Biochemist: How does this 64-residue minibinder sit on its target, a clan AA aspartic protease from a Chloroflexota bacterium?

Target: MEGVVGSDLEAGFALTLCGPSGIIREVDVIVDTGFSGYLTNPPGLASALALPQQGIGESLLAYGRITHFPYFAGGVMWDDHYLAIEIDAAETTPLVGMRLLHGYRLCADVYDGGRLTIERLP

Starting design: MYRLRLFKNPGSDRNALLVEELDDKGNVIDNRLYRIPASATSEEDLKAELAKINKKYPGIKIVR

This is the structural model for those sequences.
């Protein structure tokens, strides 16, 4: 899978999200190696895909404050395969976390227009 | 045996076709997603699209 580093120095690529109702959306996502989950969605995208809420998660913020966020069941087209995953609500551009990247080599040329590659490890 | 699921992409000329391979007990043992024309919706159309993509699908048996 391939993408690009933008002028804001974020590494992005296109990802296809699959809802259980049989609807898909292709969206631009950002790689976040500091996120240990699968994927985040803004609420409008989760609604458009009719993602069922699976529960409420907790996250530890700076200086020990705890926040709560809903998470959803959904799917992604990952390396030409369907993966059923947990999708966390977040009011940002969708983030791809380390749990999706598990078993892949992540390489980014960190400059404006730099290449992003996500390649399956041998 | 194979199970097919069609995912629709509103406003696109391409949909996604999920092909699941099942063992004799009905367990999914492999899957793959393919891009196909949005005009391909019947079972016969879907089989024809798979045959174009990969020779391993000619005459596949589909679970209903």
């Amino acid at each position: 899978m391939e993408g690009v580093v933008g002028s804001d120095l974020e590494a992005g690529f296109a990802l296809t999200l699959c809802g259980p109702s049989g609807i898909i959306r292709e969206v631009d996502v950002i790689v976040d190696t500091g996120f240990s989950g699968y994927l985040t969605n803004p609420p409008g995208l989760a609604s458009a895909l009719a993602l069922p809420q699976q529960g409420i998660g907790e996250s530890l913020l700076a200086y020990g404050r705890i926040t709560h966020f809903p998470y959803f069941a959904g799917g992604v087209m990952w390396d030409d395969h369907y993966l059923a995953i947990e999708i966390d609500a977040a009011e940002t551009t969708p983030l791809v976390g380390m749990r999706l990247l598990h078993g892949y080599r992540l390489c980014a040329d960190v400059y404006d227009g730099g290449r992003l590659t996500i390649e399956r490890l041998p | 045996m194979y199970r097919l699921r069609l995912f629709k992409n509103p406003g696109s000329d391409r949909n996604a076709l999920l092909v699941e391979e099942l063992d004799d007990k009905g367990n999914v043992i492999d899957n793959r997603l393919y891009r196909i024309p949005a005009s391909a919706t019947s079972e016969e159309d879907l089989k024809a699209e798979l045959a174009k993509i990969n020779k391993k699908y000619p005459g596949i048996k589909i679970v209903r």

Structural biologist: All structures and binding effects here are computed predictions, not measurements. The binder's first strand pairs with the backbone of target G22 and I24, while binder F7 rests against target C18, G22, I24 and Y82. Its third strand runs along target D80 to Y82 and reaches T16 and E26. Each step mutates the best binder so far, the reference.

Biochemist: How does R35K look for binding?

Structural biologist: Poor; predicted binding deteriorates sharply. In the third strand, R35 forms a salt bridge with target E26 and a hydrogen bond with target T16. With lysine, no reliable pose emerges, suggesting that charge alone cannot replace arginine's reach and branched tip.

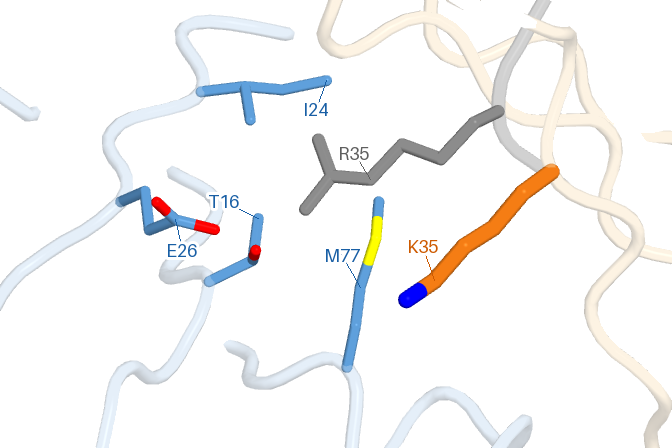
R35K near target T16, I24, E26 and M77, with the old side chain gray, the new orange and target residues blue. Here and below, any dashes link polar atoms that lie close in one sampled model; the text goes by what most predictions agree on, which may be fewer bonds.

Biochemist: Does binding get worse or better with R32G?

Structural biologist: Much worse, the predictions say. Third-strand R32 forms a salt bridge with target D80. Glycine removes that side chain and may loosen the strand, and the binder's placement becomes uncertain.

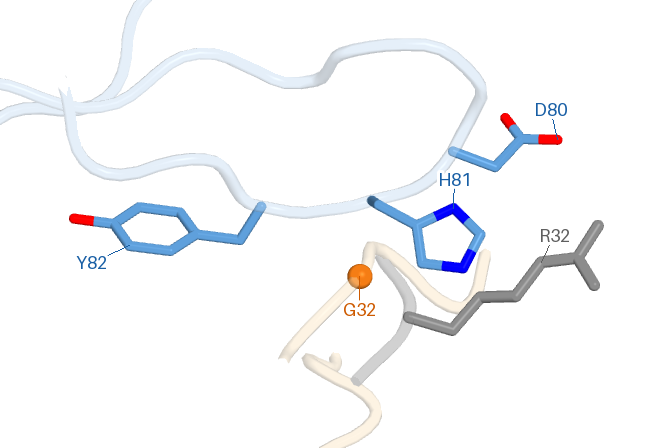
R32G overlaid on the reference pose, near target D80, H81 and Y82.

Biochemist: Does the variant with K8L and R14Y retain less affinity than the reference?

Structural biologist: No, it is predicted to hold more, and becomes the reference. L8 keeps the backbone hydrogen bonds to target G22 and I24. Second-strand Y14 grazes target I24 and E26, where arginine has no steady contact. Binder A16 now meets target I24, while binder R32 stops packing against target D80. Neither mutation can be credited alone.

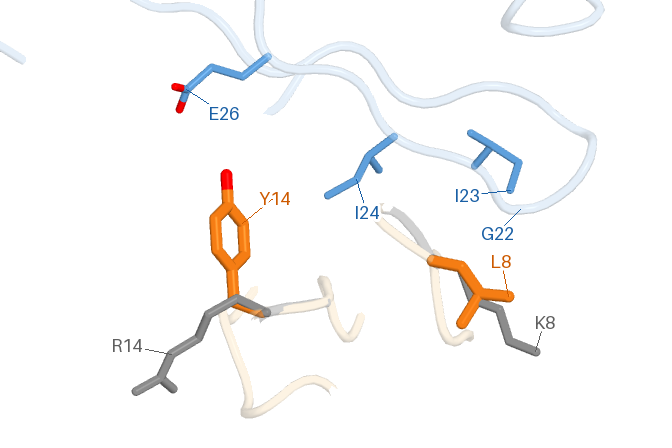
K8L and R14Y with target G22, I23, I24 and E26.

Biochemist: Does R32L outperform the reference?

Structural biologist: No, it is predicted to underperform. R32 now leans on target H81, whereas leucine only brushes D80 and H81. Binder L33 gains contact with target H81, but binder A16 loses target I24. A long, polar side chain may suit this edge better.

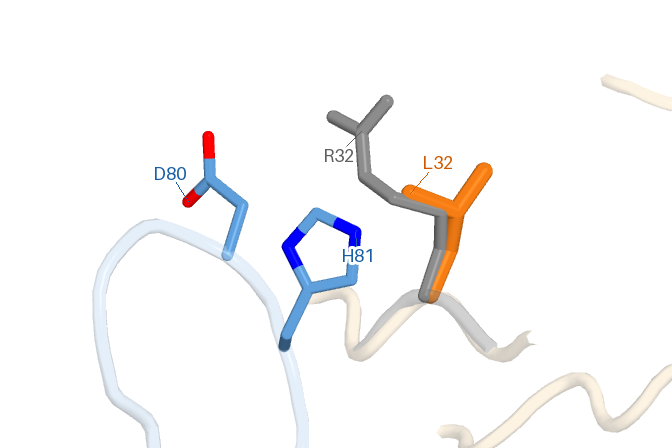
R32L beside target D80 and H81.

Biochemist: Would N9F with P10V be a gain or a loss?

Structural biologist: A large predicted loss. These loop residues rest on target I24 and I23 respectively, and the variant has no dependable pose. Asparagine and proline both favor turns, so the loop's shape may suffer.

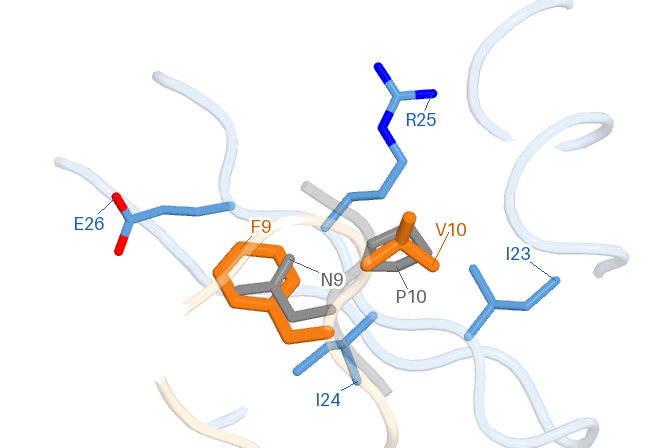
N9F and P10V near target I23, I24, R25 and E26.

Biochemist: How does L18D look?

Structural biologist: Poor; modelled binding falls steeply. Second-strand L18 lies against target Y82, and with aspartate the binder cannot be placed confidently. A short, charged group is probably a poor partner for that aromatic ring.

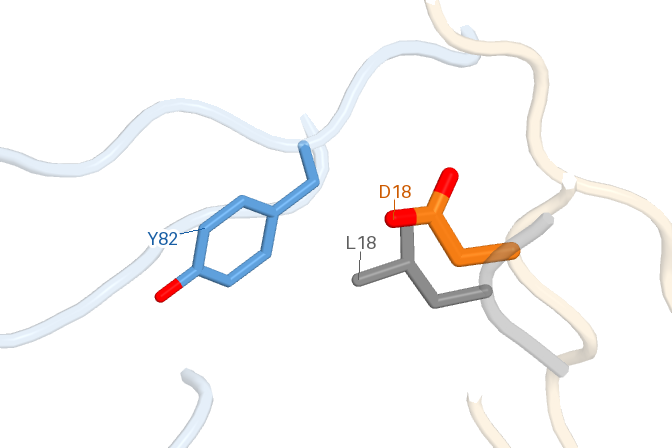
L18D beside target Y82.

Biochemist: Is binding worse or better with L6V, F7H, A16T and R32Q?

Structural biologist: Far worse, as modelled, with no settled pose. In the reference, L6 grazes target G22, F7 covers target C18, G22 and I24, A16 meets target I24, and R32 meets target H81. Added polarity over the nonpolar patch may hurt, but the mutations cannot be separated.

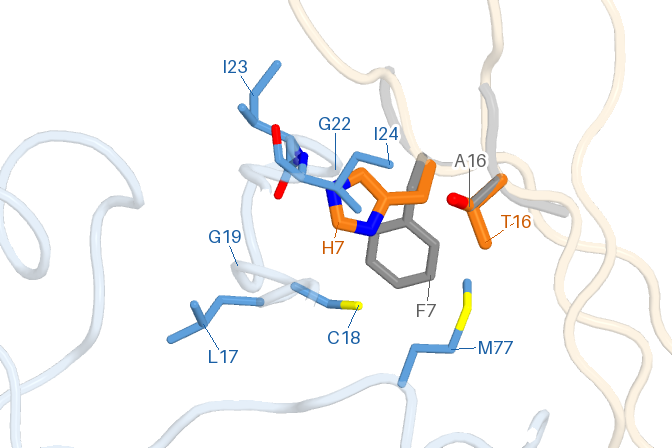
F7H and A16T overlaid on the reference pose, near target C18, G22, I24 and M77.

Biochemist: Do L6N, L18F, N31L and R32M together leave less affinity?

Structural biologist: Yes, far less is predicted, and the docking is unclear. Binder L18, N31 and R32 all engage target H81 or Y82, so much of that contact area changes at once. No single cause stands out.

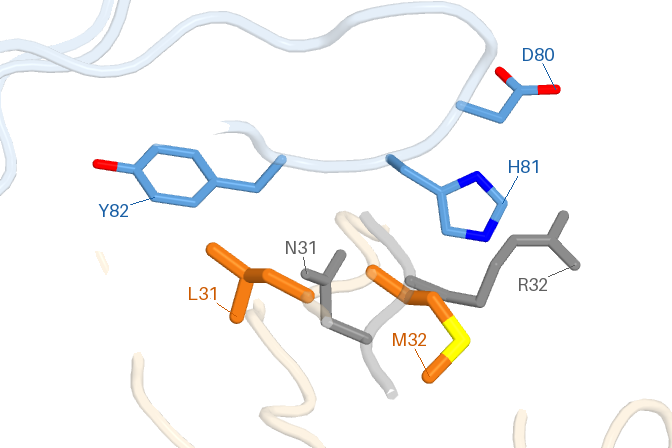
N31L and R32M beside target D80, H81 and Y82.

Biochemist: Does F7P with P10E outperform the reference?

Structural biologist: No, it underperforms badly in the predictions, with no trustworthy pose. It gives up the ring lying on target C18, G22 and I24, and the proline against target I23. Proline at binder position 7 may also distort the first strand.

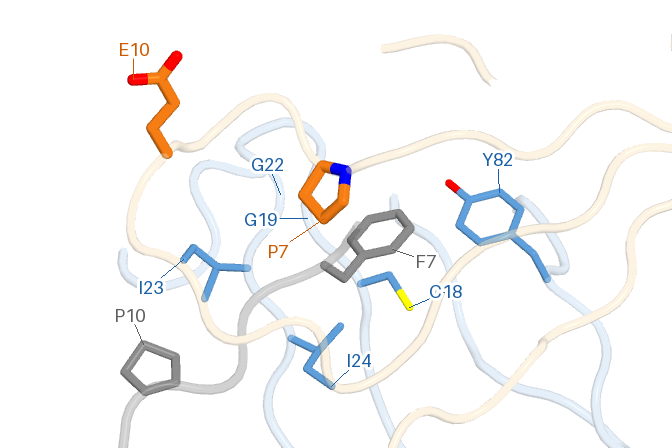
F7P and P10E overlaid on the reference pose, near target C18, G22, I23 and I24.

Biochemist: Would A16I be a gain or a loss?

Structural biologist: A heavy computed loss. Second-strand A16 fits against target I24, and isoleucine leaves the pose unresolved. The larger, branched side chain may lack room among its present neighbors.

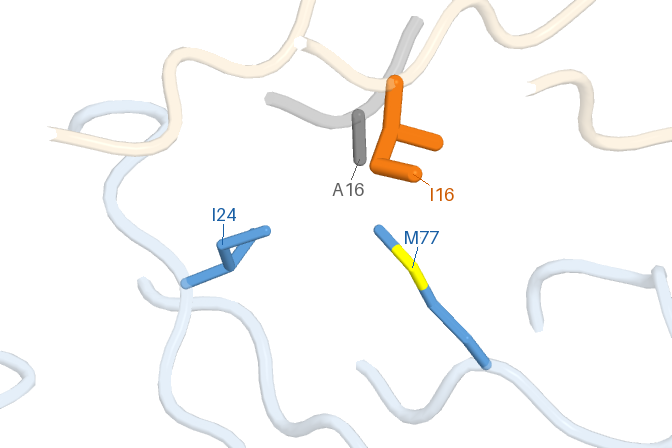
A16I near target I24 and M77.

Biochemist: How does A16I look together with N31D, L33A and N54D?

Structural biologist: Promising: predicted binding improves, and this becomes the reference. Binder I16 spans target T16, I24 and M77. Binder A33 gives up leucine's packing on target M77 and Y82, but keeps its backbone bond to target D80 and nestles against it. Since A16I alone fares badly, trimming L33 may make room, though nothing isolates that.

Binder D31 keeps the hydrogen bonds to target H81 and Y82, adds another to H81 and shifts its packing there. Binder F7 gains target M77, binder R32 leaves target H81, and binder D54, in a loop, makes no steady contact.

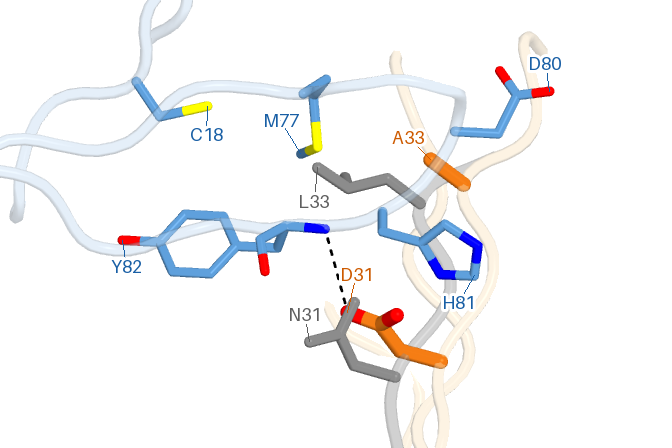
N31D and L33A near target M77, D80, H81 and Y82.

Biochemist: Does binding get worse or better with D31S and R35S?

Structural biologist: Much worse, by prediction, with no clear placement. D31 bonds to target H81 and Y82, and R35 pairs with target E26. Serine, short and uncharged, probably cannot fill these roles.

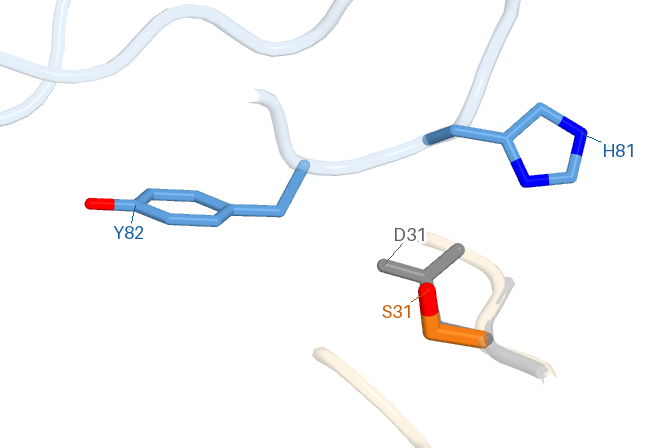
D31S overlaid on the reference pose, beside target H81 and Y82.

Biochemist: Does L46Q retain less affinity?

Structural biologist: No, it holds more in the predictions and becomes the reference. This helix position has no steady target contact with either side chain. Binder L8 gains packing against target I23, but the contacts don't explain how.

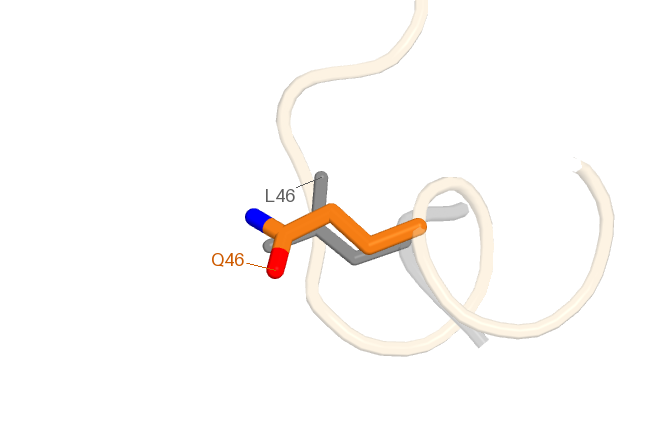
L46Q, with no target residue close enough to draw.

Biochemist: Does R35F outperform the reference?

Structural biologist: No, it is expected to bind far more weakly. Phenylalanine cannot form R35's salt bridge with target E26, and no convincing pose remains. Alongside the lysine result, this suggests both charge and shape matter.

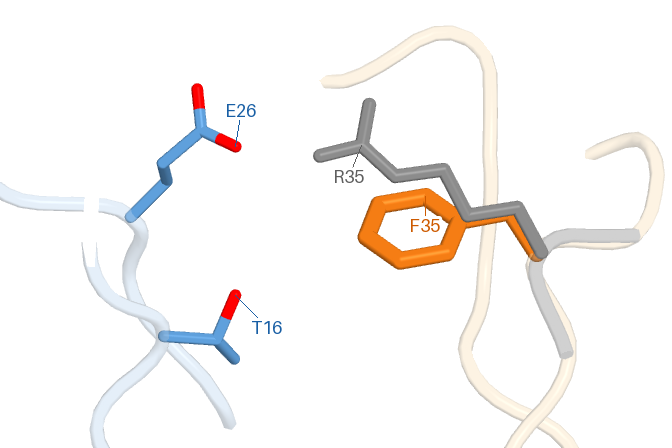
R35F overlaid on the reference pose, near target T16 and E26.

Biochemist: Would Y14R with L18Q be a gain or a loss?

Structural biologist: A large modelled loss, leaving the pose in doubt. Y14 now donates a hydrogen bond to target E26, and L18 rests on target Y82. Glutamine may repeat aspartate's polarity problem, though either mutation could be responsible.

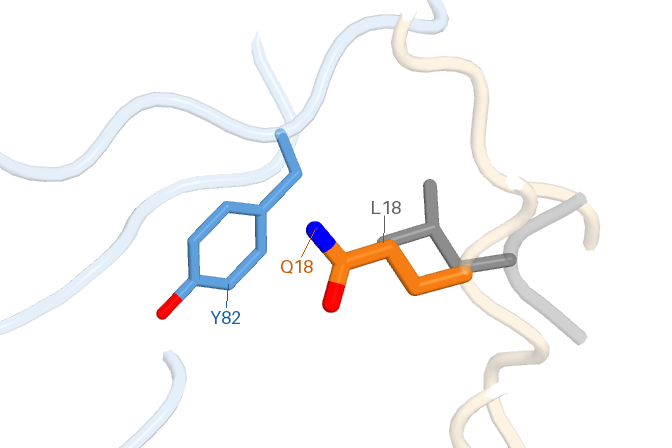
L18Q beside target Y82.

Biochemist: How do L6R, F7T, Y14F and D31E look?

Structural biologist: Poor; computed binding deteriorates greatly, without a reliable pose. F7 now spans target C18, G22, I24, M77 and Y82, probably too much for threonine. Y14F removes the hydroxyl that bonds target E26, and D31E lengthens the side chain at target H81. Their shares of the loss are unknown.

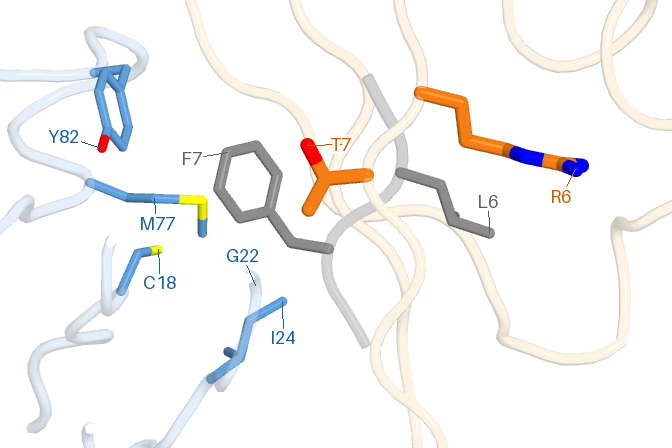
F7T and L6R near target C18, G22, I24, M77 and Y82.

Biochemist: Is binding worse or better with L8F?

Structural biologist: Most likely neither; predicted binding is about level, so the reference stays. Packing against target I23 goes, but the backbone bonds to target G22 and I24 persist, which may explain the tolerance.

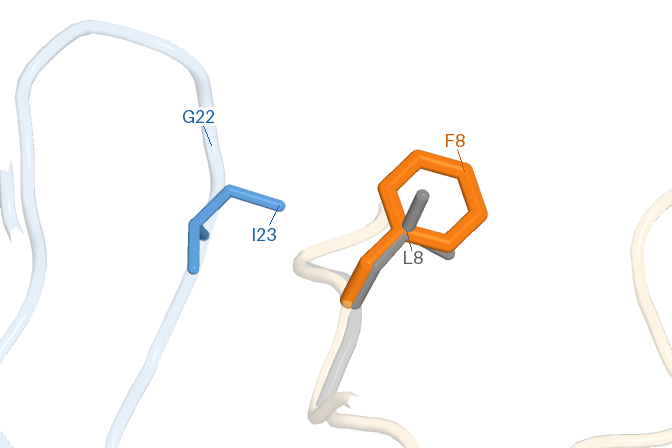
L8F beside target G22 and I23.

Biochemist: Does L8A retain less affinity?

Structural biologist: Yes, it is predicted to retain less. The backbone bonds survive, but contact with target I23 goes, as does binder Y14's bond to target E26. Phenylalanine loses target I23 without penalty, so alanine's small size or weaker strand preference may matter more.

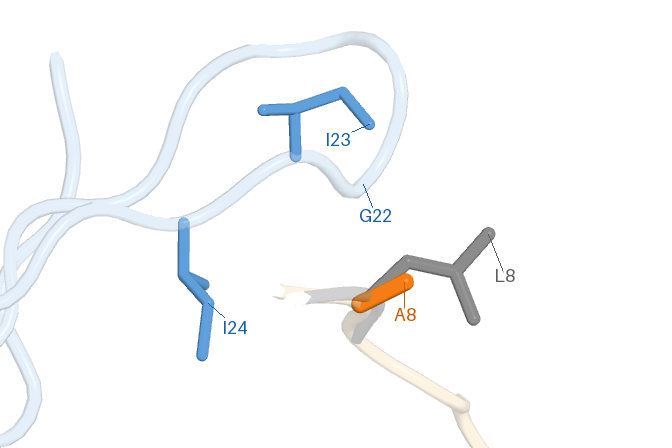
L8A beside target G22, I23 and I24.

Biochemist: Does L8M with D31L outperform the reference?

Structural biologist: No, predicted binding is far weaker and the placement uncertain. Leucine cannot make D31's side-chain hydrogen bonds at target H81 and Y82. Since binder position 8 tolerates another large residue, D31L seems the likelier cause, though it isn't isolated.

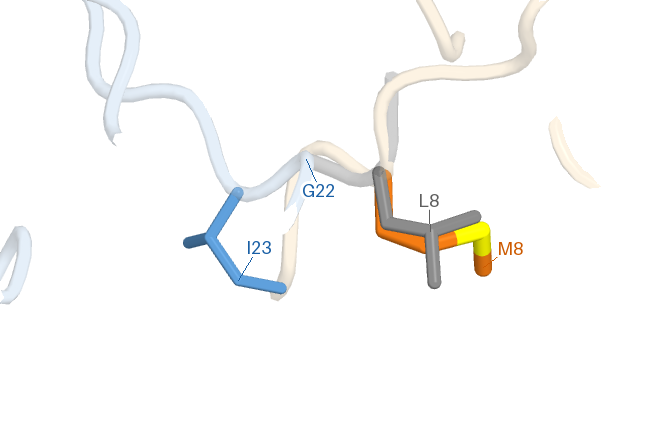
L8M overlaid on the reference pose, near target G22 and I23.

Biochemist: Which design is best overall?

Structural biologist: The one carrying K8L, R14Y, A16I, N31D, L33A, L46Q and N54D. It is predicted to bind far better than the start, with a confidently modelled interface.

Final design: MYRLRLFLNPGSDYNILLVEELDDKGNVIDDRAYRIPASATSEEDQKAELAKIDKKYPGIKIVR

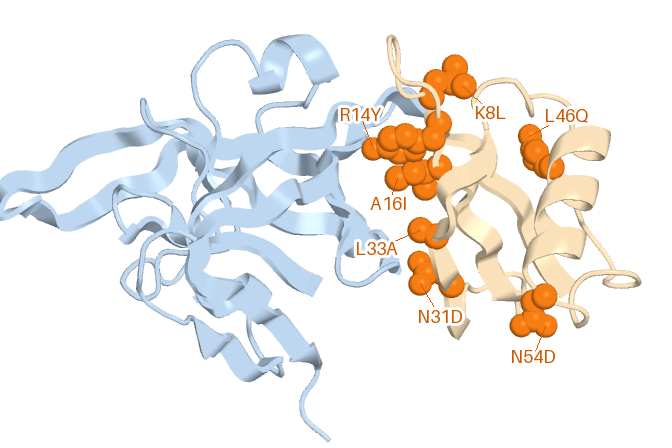
The final complex, target pale blue and binder pale orange, with side chains that differ from the start as orange spheres.

Biochemist: What does this target want from a binder?

Structural biologist: The predictions favor a nonpolar center: binder F7 and I16 over target I24 and M77, with binder L18 against target Y82. I16 succeeds only in a combination that includes a small A33. Backbone bonds flank that center, from a large hydrophobic residue at binder position 8 to target G22 and I24, and from binder A33 to target D80.

At the edges, they favor binder R35 and Y14 at target E26, binder D31 at target H81 and Y82, and binder N9 and P10 against target I24 and I23. They argue against polar groups in the center, added bulk without room, proline or glycine in the contacting strands, and replacing binder R32 or R35, the latter even with lysine.